Substitutions in a minibinder against a Quercus protein

The target was the reverse transcriptase zinc-binding domain-containing protein from Quercus.

Target sequence: MCLPKVKGGLGFRDLKTFNLALLAKQGWRLHTNTNSLVHRVLKAKYFSNSDFLNAEIGNKPSFAWRSIMSAKTIVQHGYRWEVEDGSAISIVHDKWMSQPSTFRITSIPHGIPIDARVSSLIDPQLGIWKLDLIQYYFNPIDALAILSIPISPRSPKDRVIWAYNPKGRFTVRSAYKLAHSLSPNLDQSETSNDQADRKFWKVLWSLNVPNKVKSFAWR

Starting minibinder sequence: MVTLEELLEGILRQSEKMEESGRKLVEALARPDYDPEGRREVEKYTRILREMADLMKEYMKEDDRVEEDEEAEQKLDEKLLETNRRIIRS

Predicted starting complex, target first:
Amino acid sequence: MCLPKVKGGLGFRDLKTFNLALLAKQGWRLHTNTNSLVHRVLKAKYFSNSDFLNAEIGNKPSFAWRSIMSAKTIVQHGYRWEVEDGSAISIVHDKWMSQPSTFRITSIPHGIPIDARVSSLIDPQLGIWKLDLIQYYFNPIDALAILSIPISPRSPKDRVIWAYNPKGRFTVRSAYKLAHSLSPNLDQSETSNDQADRKFWKVLWSLNVPNKVKSFAWR
Amino acid sequence: MVTLEELLEGILRQSEKMEESGRKLVEALARPDYDPEGRREVEKYTRILREMADLMKEYMKEDDRVEEDEEAEQKLDEKLLETNRRIIRS
């Protein structure tokens, strides 16, 4: 017999986190599927001059927009570029490395223009990394990571993938796990929804019930 | 075959049951004496949480299995926002 968070680890916090993962699914679609009706409507109203990840909340946001934007951080943490020709990817600014948690280079290479693209590191005829250039400009850790990135045969464009699924597909399960990892549980349960859980536990402990029931509920 | 939309509706129904059962549980445990109704309310609340957790797991399993396509995702969008609204209660 279990009370909240005893077996399976689920309670109000788990429901809130699950809902954030559902909202992150919508944010992901706004970033990656630019042909949808919902994208065209929301882009025209809220992020006409940017993509979703660079959107701001704005003045007088609708409930729907506020809700989706509340999950933006999950999408920002979980996306990365999958390198193909490298023409869409900024070496310095974009998430194109496979290393969690940043997926970015660890230091700015000296002598490379700040707006240089990853395509400048790829031999256009052979479709392979320019080994000497990468070893010259990048620290050894970044150089090894870059050279380990598989490059597909030519013709595909770079694409944004979900970093927390081996096939790059966004799943609610992987977003849920990511959202949990972004919210450490010890003394950080002071959010408004966690207040309902705390109120429940306070009432439980103030009641005159057998110690057996309280001991079981604490588990 | 249960759809993602049906699973979301199930999760929503369980979350509503969770709040009502939680209120009854608090009332039952606030009595000066312990009695069997308090125990039954603990068991009821726990069952509701387990059923909601099972539905969330089933949603994630079905979401893993179903290949996304534009038409299916567009039809789901309004349900996802409705689900969020009812869970948050804002």
């Amino acid at each position: 017999m279990c009370l909240p968070k005893v077996k399976g680890g689920l309670g109000f916090r788990d429901l809130k986190t699950f809902n954030l993962a559902l909202l992150a699914k919508q944010g992901w679609r706004l970033h990656t599927n630019t042909n949808s009706l919902v994208h065209r409507v929301l882009k025209a109203k809220y992020f006409s001059n940017s993509d979703f990840l660079n959107a701001e909340i704005g003045n007088k946001p609708s409930f729907a927009w506020r809700s989706i934007m509340s999950a933006k951080t999950i999408v920002q943490h979980g996306y990365r570029w999958e390198v193909e020709d490298g023409s869409a990817i900024s070496i310095v600014h974009d998430k194109w490395m496979s290393q969690p948690s940043t997926f970015r280079i660890t230091s700015i290479p000296h002598g490379i223009p700040i707006d240089a693209r990853v395509s400048s590191l790829i031999d256009p005829q052979l479709g392979i990394w320019k080994l000497d250039l990468i070893q010259y400009y990048f620290n050894p850790i970044d150089a090894l990571a870059i050279l380990s990135i598989p490059i597909s045969p030519r013709s595909p464009k770079d694409r944004v993938i979900w970093a927390y699924n081996p096939k790059g597909r966004f799943t609610v399960r992987s977003a849920y796990k990511l959202a949990h990892s972004l919210s450490p549980n010890l003394d950080q349960s002071e959010t408004s929804n966690d207040q309902a859980d705390r109120k429940f536990w306070k009432v439980l402990w103030s009641l005159n019930v057998p110690n057996k029931v309280k001991s079981f509920a604490w588990r | 075959m249960v759809t993602l939309e049906e699973l979301l509706e199930g999760i929503l129904r369980q979350s509503e049951k969770m709040e009502e059962s939680g209120r009854k549980l608090v009332e039952a445990l606030a009595r000066p004496d312990y009695d069997p109704e308090g125990r039954r309310e603990v068991e009821k609340y726990t069952r509701i949480l387990r059923e909601m957790a099972d539905l969330m797991k089933e949603y994630m399993k079905e979401d893993d299995r179903v290949e996304e396509d534009e038409e299916a995702e567009q039809k789901l969008d309004e349900k996802l926002l409705e689900t969020n609204r009812r869970i948050i209660r804002s």

All structures and substitution effects were inferred from computed predictions, not measured.

Y59->V, in the binder's second helix, was computed to bind far more weakly than the starting design. The tyrosine had rested against target F18, L22 and V172, and with valine the binder could not be placed reliably. A short, branched side chain probably could not reach across this hydrophobic patch.

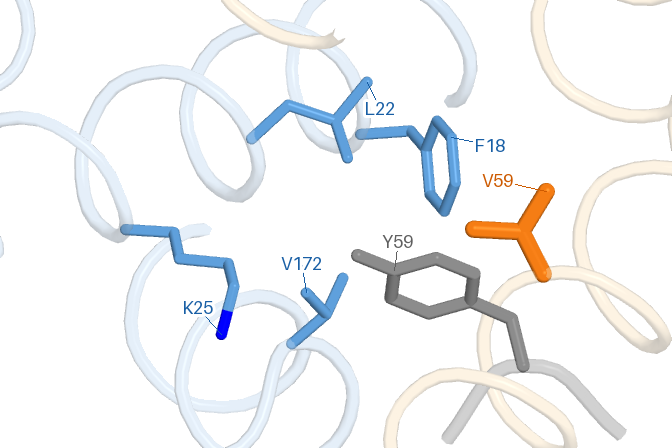
Y59->V near target F18, L22, K25 and V172, with the old side chain gray, the new one orange and target residues blue. The close-ups each come from a single predicted structure, whose polar contacts are dashed; the description keeps to bonds found in a majority of the models.

With E73->K in the third helix, binding would probably be about the same. The glutamate's salt bridges to target K25 and R29 disappeared, and lysine found no lasting partner. The binder shifted and its E71 paired with target R169, perhaps compensating. The starting design remained the parent sequence, the best so far and the basis for the next variant.

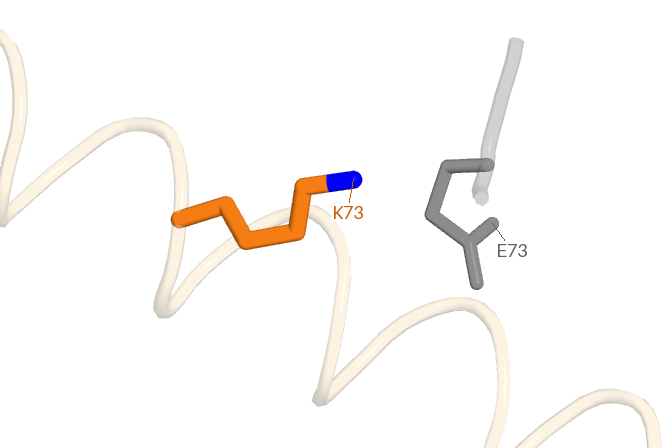
E73->K, with the old binder overlaid on the new pose.

For L29->F in the first helix, the model expected binding to rise. Leucine had touched target L207, whereas phenylalanine lay against target K199 and V203. The larger ring may have suited this helical surface better, and the accompanying shift brought binder M18, V26 and V42 against target G11, L3 and L204, respectively. This variant became the parent sequence.

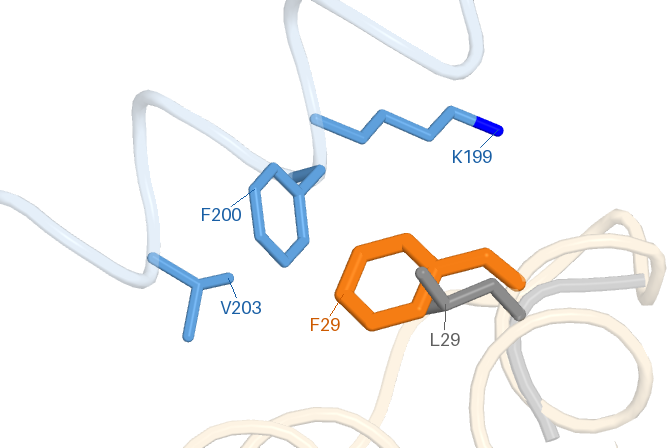
L29->F beside target K199, F200 and V203.

Against the parent sequence, Y59->E ranked lower for predicted binding. In a different pose, glutamate kept contact with target L22 and V172 and formed salt bridges to target K25 and K214, but lost target F18. Its reach and charge may have salvaged an arrangement that valine could not, though neither replaced the aromatic ring.

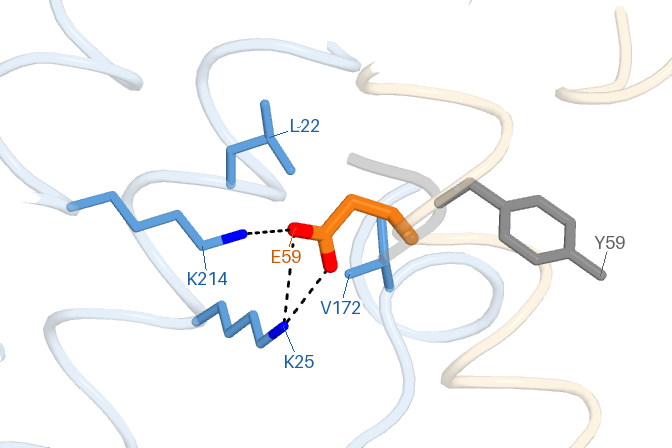
Y59->E among target L22, K25, V172 and K214.

Weaker binding was computed for R85->E in the third helix. Like arginine, glutamate leaned on target F63, and it also reached target A64. However, the binder shifted and lost the contacts recently gained by its M18, V26 and V42, so the cost of reversing this charge may have arisen elsewhere in the interface.

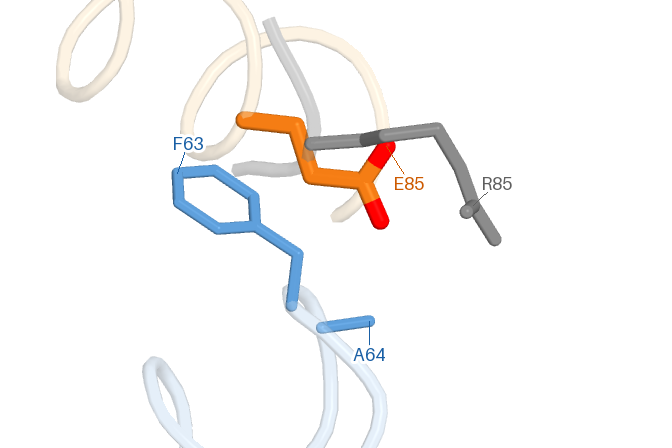
R85->E beside target F63 and A64.

If L49->E were made in the second helix, binding would probably suffer. Leucine had sat against target F216, while glutamate only grazed target L10, G11 and F12, and binder F29 slipped off target V203. A charge was probably a poor match for these nonpolar surroundings.

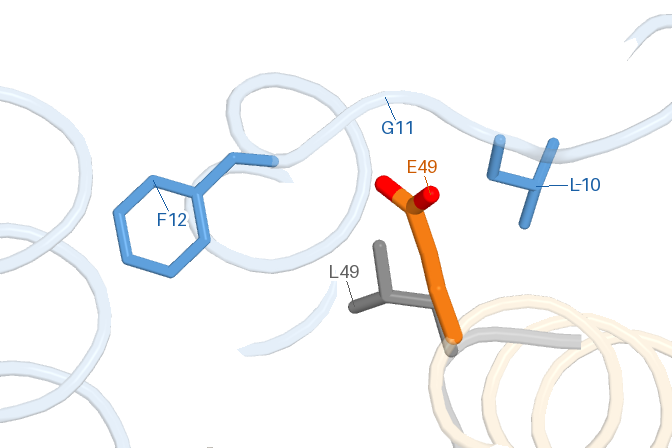
L49->E near target L10, G11 and F12.

For S90->A at the binder's C-terminus, the model expected binding to hold. Serine had only brushed target K7, and alanine settled against target F12. This small nonpolar contact apparently added little, and the substitution was not kept.

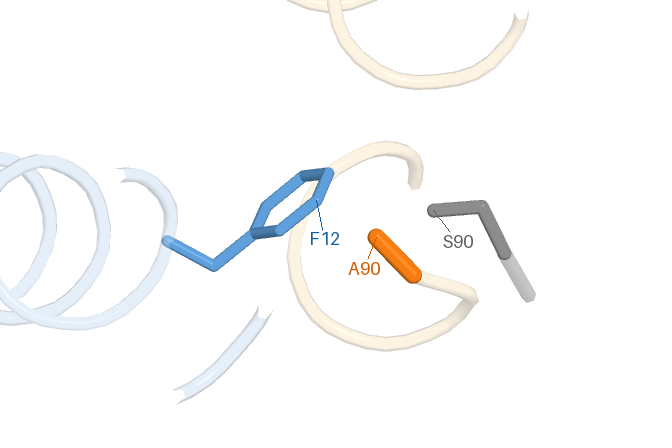
S90->A beside target F12.

Compared with the parent sequence, M52->S in the second helix ranked far lower for predicted binding. Methionine had made only glancing contact with target G11, yet the variant had no dependable pose. That contact did not explain the loss, although methionine may have supported the binder's own helical packing.

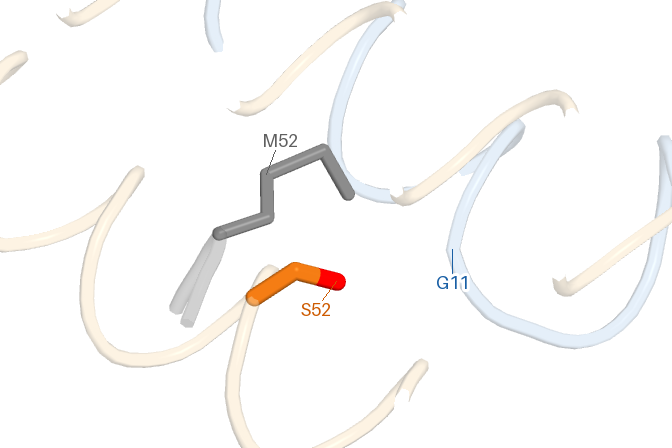
M52->S near target G11, with the variant overlaid on the earlier pose.

R31->I/I87->T was computed to bind far more weakly. Binder R31, in a loop, had skimmed target K199, while binder I87, in the third helix, had rested on target L15 and N19. The pose changed, and neither replacement held a contact. Losing isoleucine's nonpolar bulk was a plausible cause, but neither substitution was tested alone.

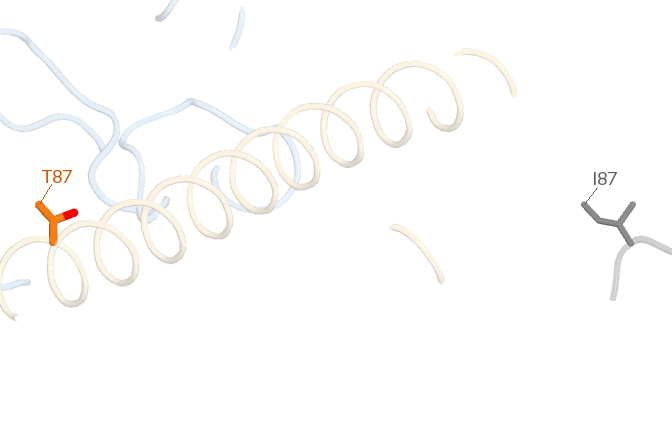
I87->T, with the old binder overlaid on the new pose.

With L25->F in the first helix, binding would probably be compromised. Leucine had fitted against target F200, but phenylalanine found no stable partner, and the shifted binder traded several contacts elsewhere. The ring may have been too bulky for this spot.

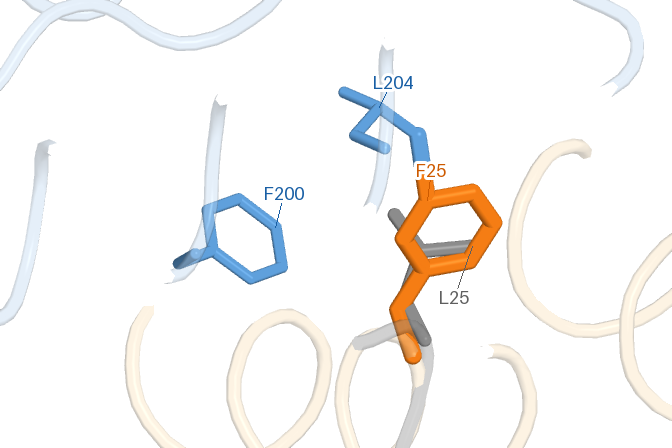
L25->F near target F200 and L204.

For D63->P/E70->D, the model expected binding to fall sharply. Binder D63, in the second helix, had formed a salt bridge with target K25 and a hydrogen bond to the backbone of target V172. Binder E70, in the third, had hydrogen-bonded to target N33. No reliable pose emerged, and this pair alone could not show which loss mattered.

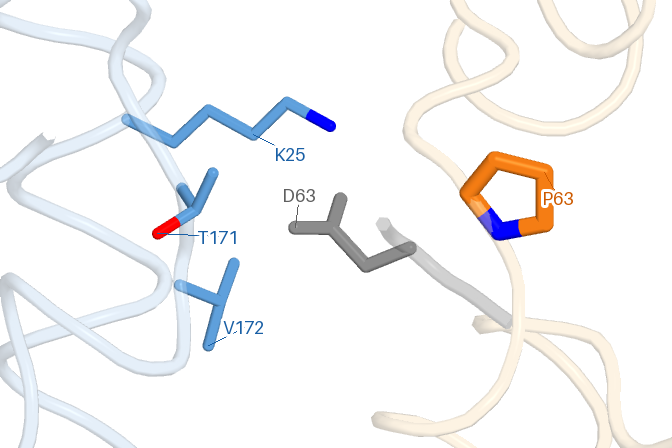
D63->P near target K25, T171 and V172, with the variant overlaid on the earlier pose.

Set against the parent sequence, R50->K/I88->R ranked far lower for predicted binding. Binder R50, in the second helix, had lain against target V213, and binder I88, in the third, against target F63. The model could not settle on a placement for the variant. Putting a charge in place of isoleucine was the more drastic chemical change, but either substitution could have contributed.

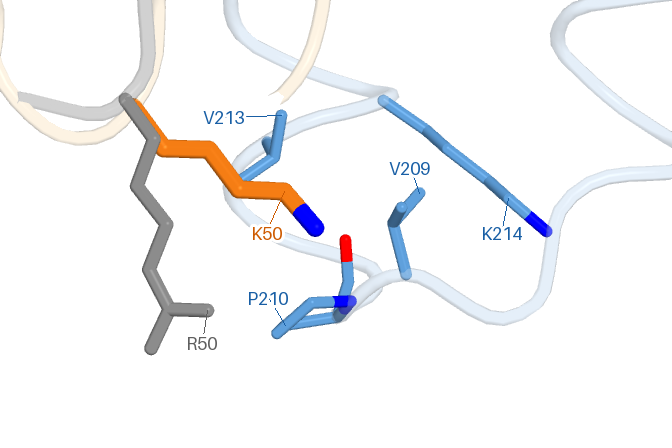
R50->K near target V209, P210, V213 and K214, with the variant overlaid on the earlier pose.

The computed result for N84->M, in the third helix, was weaker binding. Asparagine had hydrogen-bonded to target N19 and S67 while nestling against target L23 and F63. Methionine instead reached target L42 and A64 in a shifted pose. Its nonpolar contacts apparently did not repay the loss of the amide's hydrogen bonds.

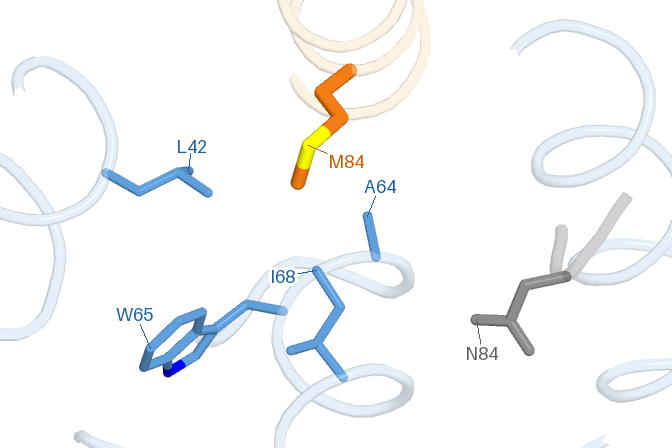
N84->M among target L42, A64, W65 and I68.

If M18->A/V42->A were made, binding would probably improve. In the first helix, alanine kept methionine's contact with target F12 but lost target G11. In the second, alanine gave up valine's contacts with target F200, V203, L204 and L207. These losses did not explain the gain. Smaller, helix-favoring residues may have let the binder settle better, but neither could be credited alone. Both entered the parent sequence.

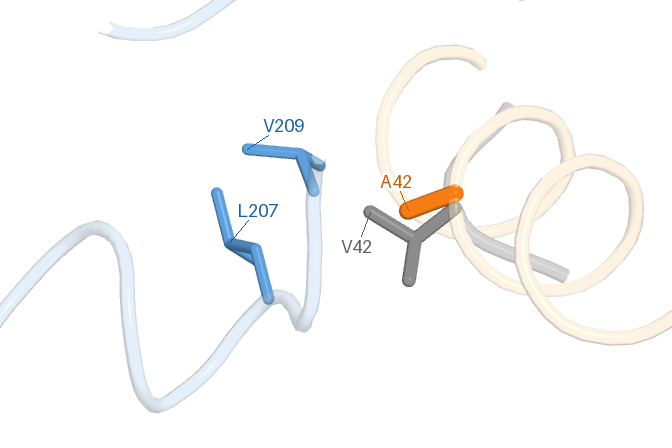
V42->A near target L207 and V209.

For N84->Y/S90->M, the model expected a steep fall in binding. Neither new side chain engaged the target steadily. The hydrogen bonds to target N19 and S67 vanished, and binder I87 left target L15 and N19. This agreed with N84->M in suggesting a need for the small amide, although S90->M may have shared the blame.

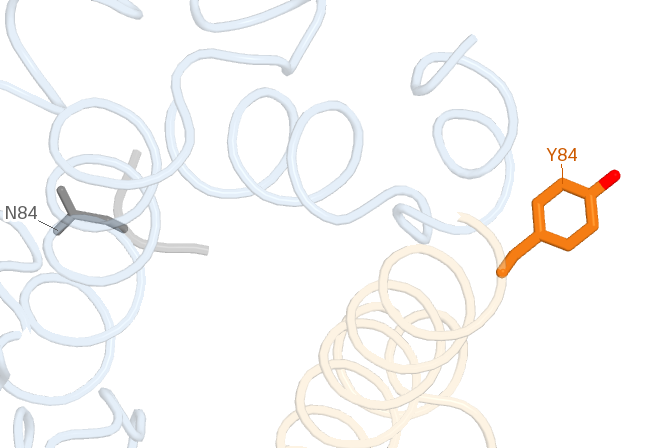
N84->Y, with the old binder overlaid on the new pose.

Relative to the parent sequence, D63->P alone ranked far lower for predicted binding. It removed the carboxylate that had linked target K25 and the V172 backbone, and left no trustworthy pose. Proline, which lacks a backbone NH, may also have distorted the second helix. This substitution could therefore have accounted for the earlier result without E70->D.

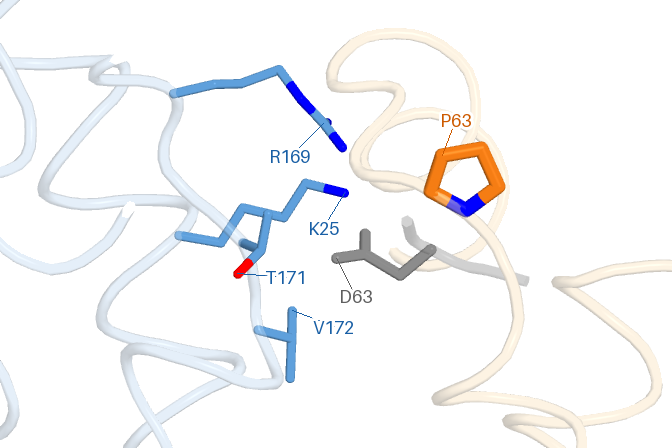
D63->P near target K25, R169, T171 and V172, with the variant overlaid on the earlier pose.

Tighter binding was computed for S90->L. Serine had by now been grazing target K212, whereas leucine lightly touched target F12 and L15. The binder shifted, and its R31 gained a backbone hydrogen bond to target K199. Leucine's longer reach may have favored a shift that alanine had not, though such light contacts explained little. The substitution was kept.

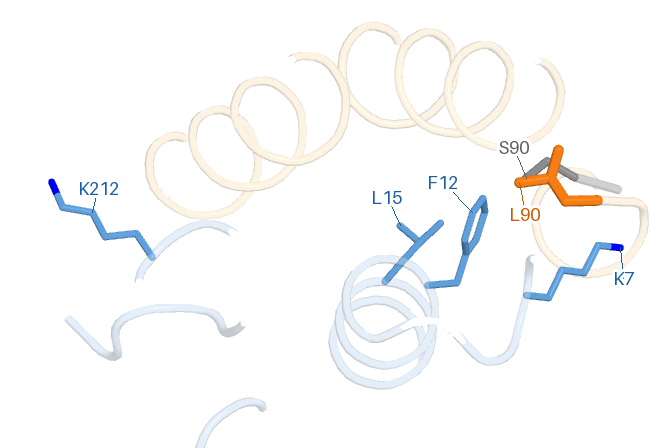
S90->L near target K7, F12, L15 and K212.

The best design overall carried M18->A/L29->F/V42->A/S90->L. It had a confidently modelled interface and ranked far above the start for predicted binding.

Final sequence: MVTLEELLEGILRQSEKAEESGRKLVEAFARPDYDPEGRREAEKYTRILREMADLMKEYMKEDDRVEEDEEAEQKLDEKLLETNRRIIRL

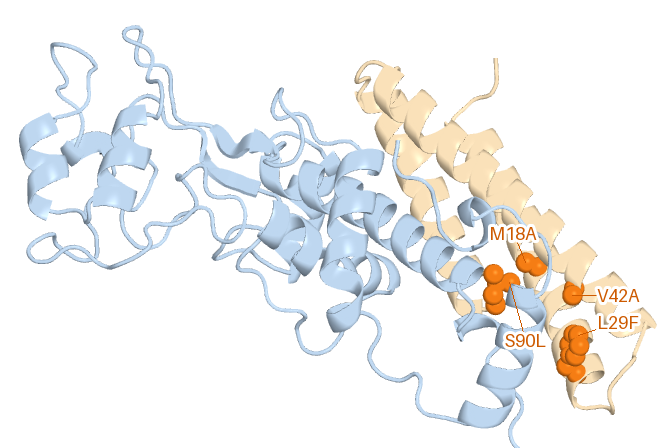
The final complex, with the target pale blue, the binder pale orange and side chains that differ from the start as orange spheres.

The predictions favored a hydrophobic second helix, with binder M52, M56, Y59 and M60 covering target L15, F18, L22 and V172. Of these, M52 and Y59 were tested, and methionine and the aromatic ring outranked their replacements. Specific polar groups also appeared to carry the interface: aspartate at binder position 63 for target K25 and the V172 backbone, and asparagine at binder position 84 for target N19 and S67. The salt bridges of binder E73 seemed more dispensable.

Elsewhere on the binder, the predictions preferred phenylalanine at 29, leucine at 25, 49 and 90, arginine at 85, and alanines at 18 and 42 taken together. Nonpolar I87 and I88 looked worth keeping, though only on evidence from paired substitutions. The binder changes they disfavored were proline at 63, valine or glutamate at 59, serine at 52, negative charge at 49 or 85, and bulkier side chains at 25 or 84.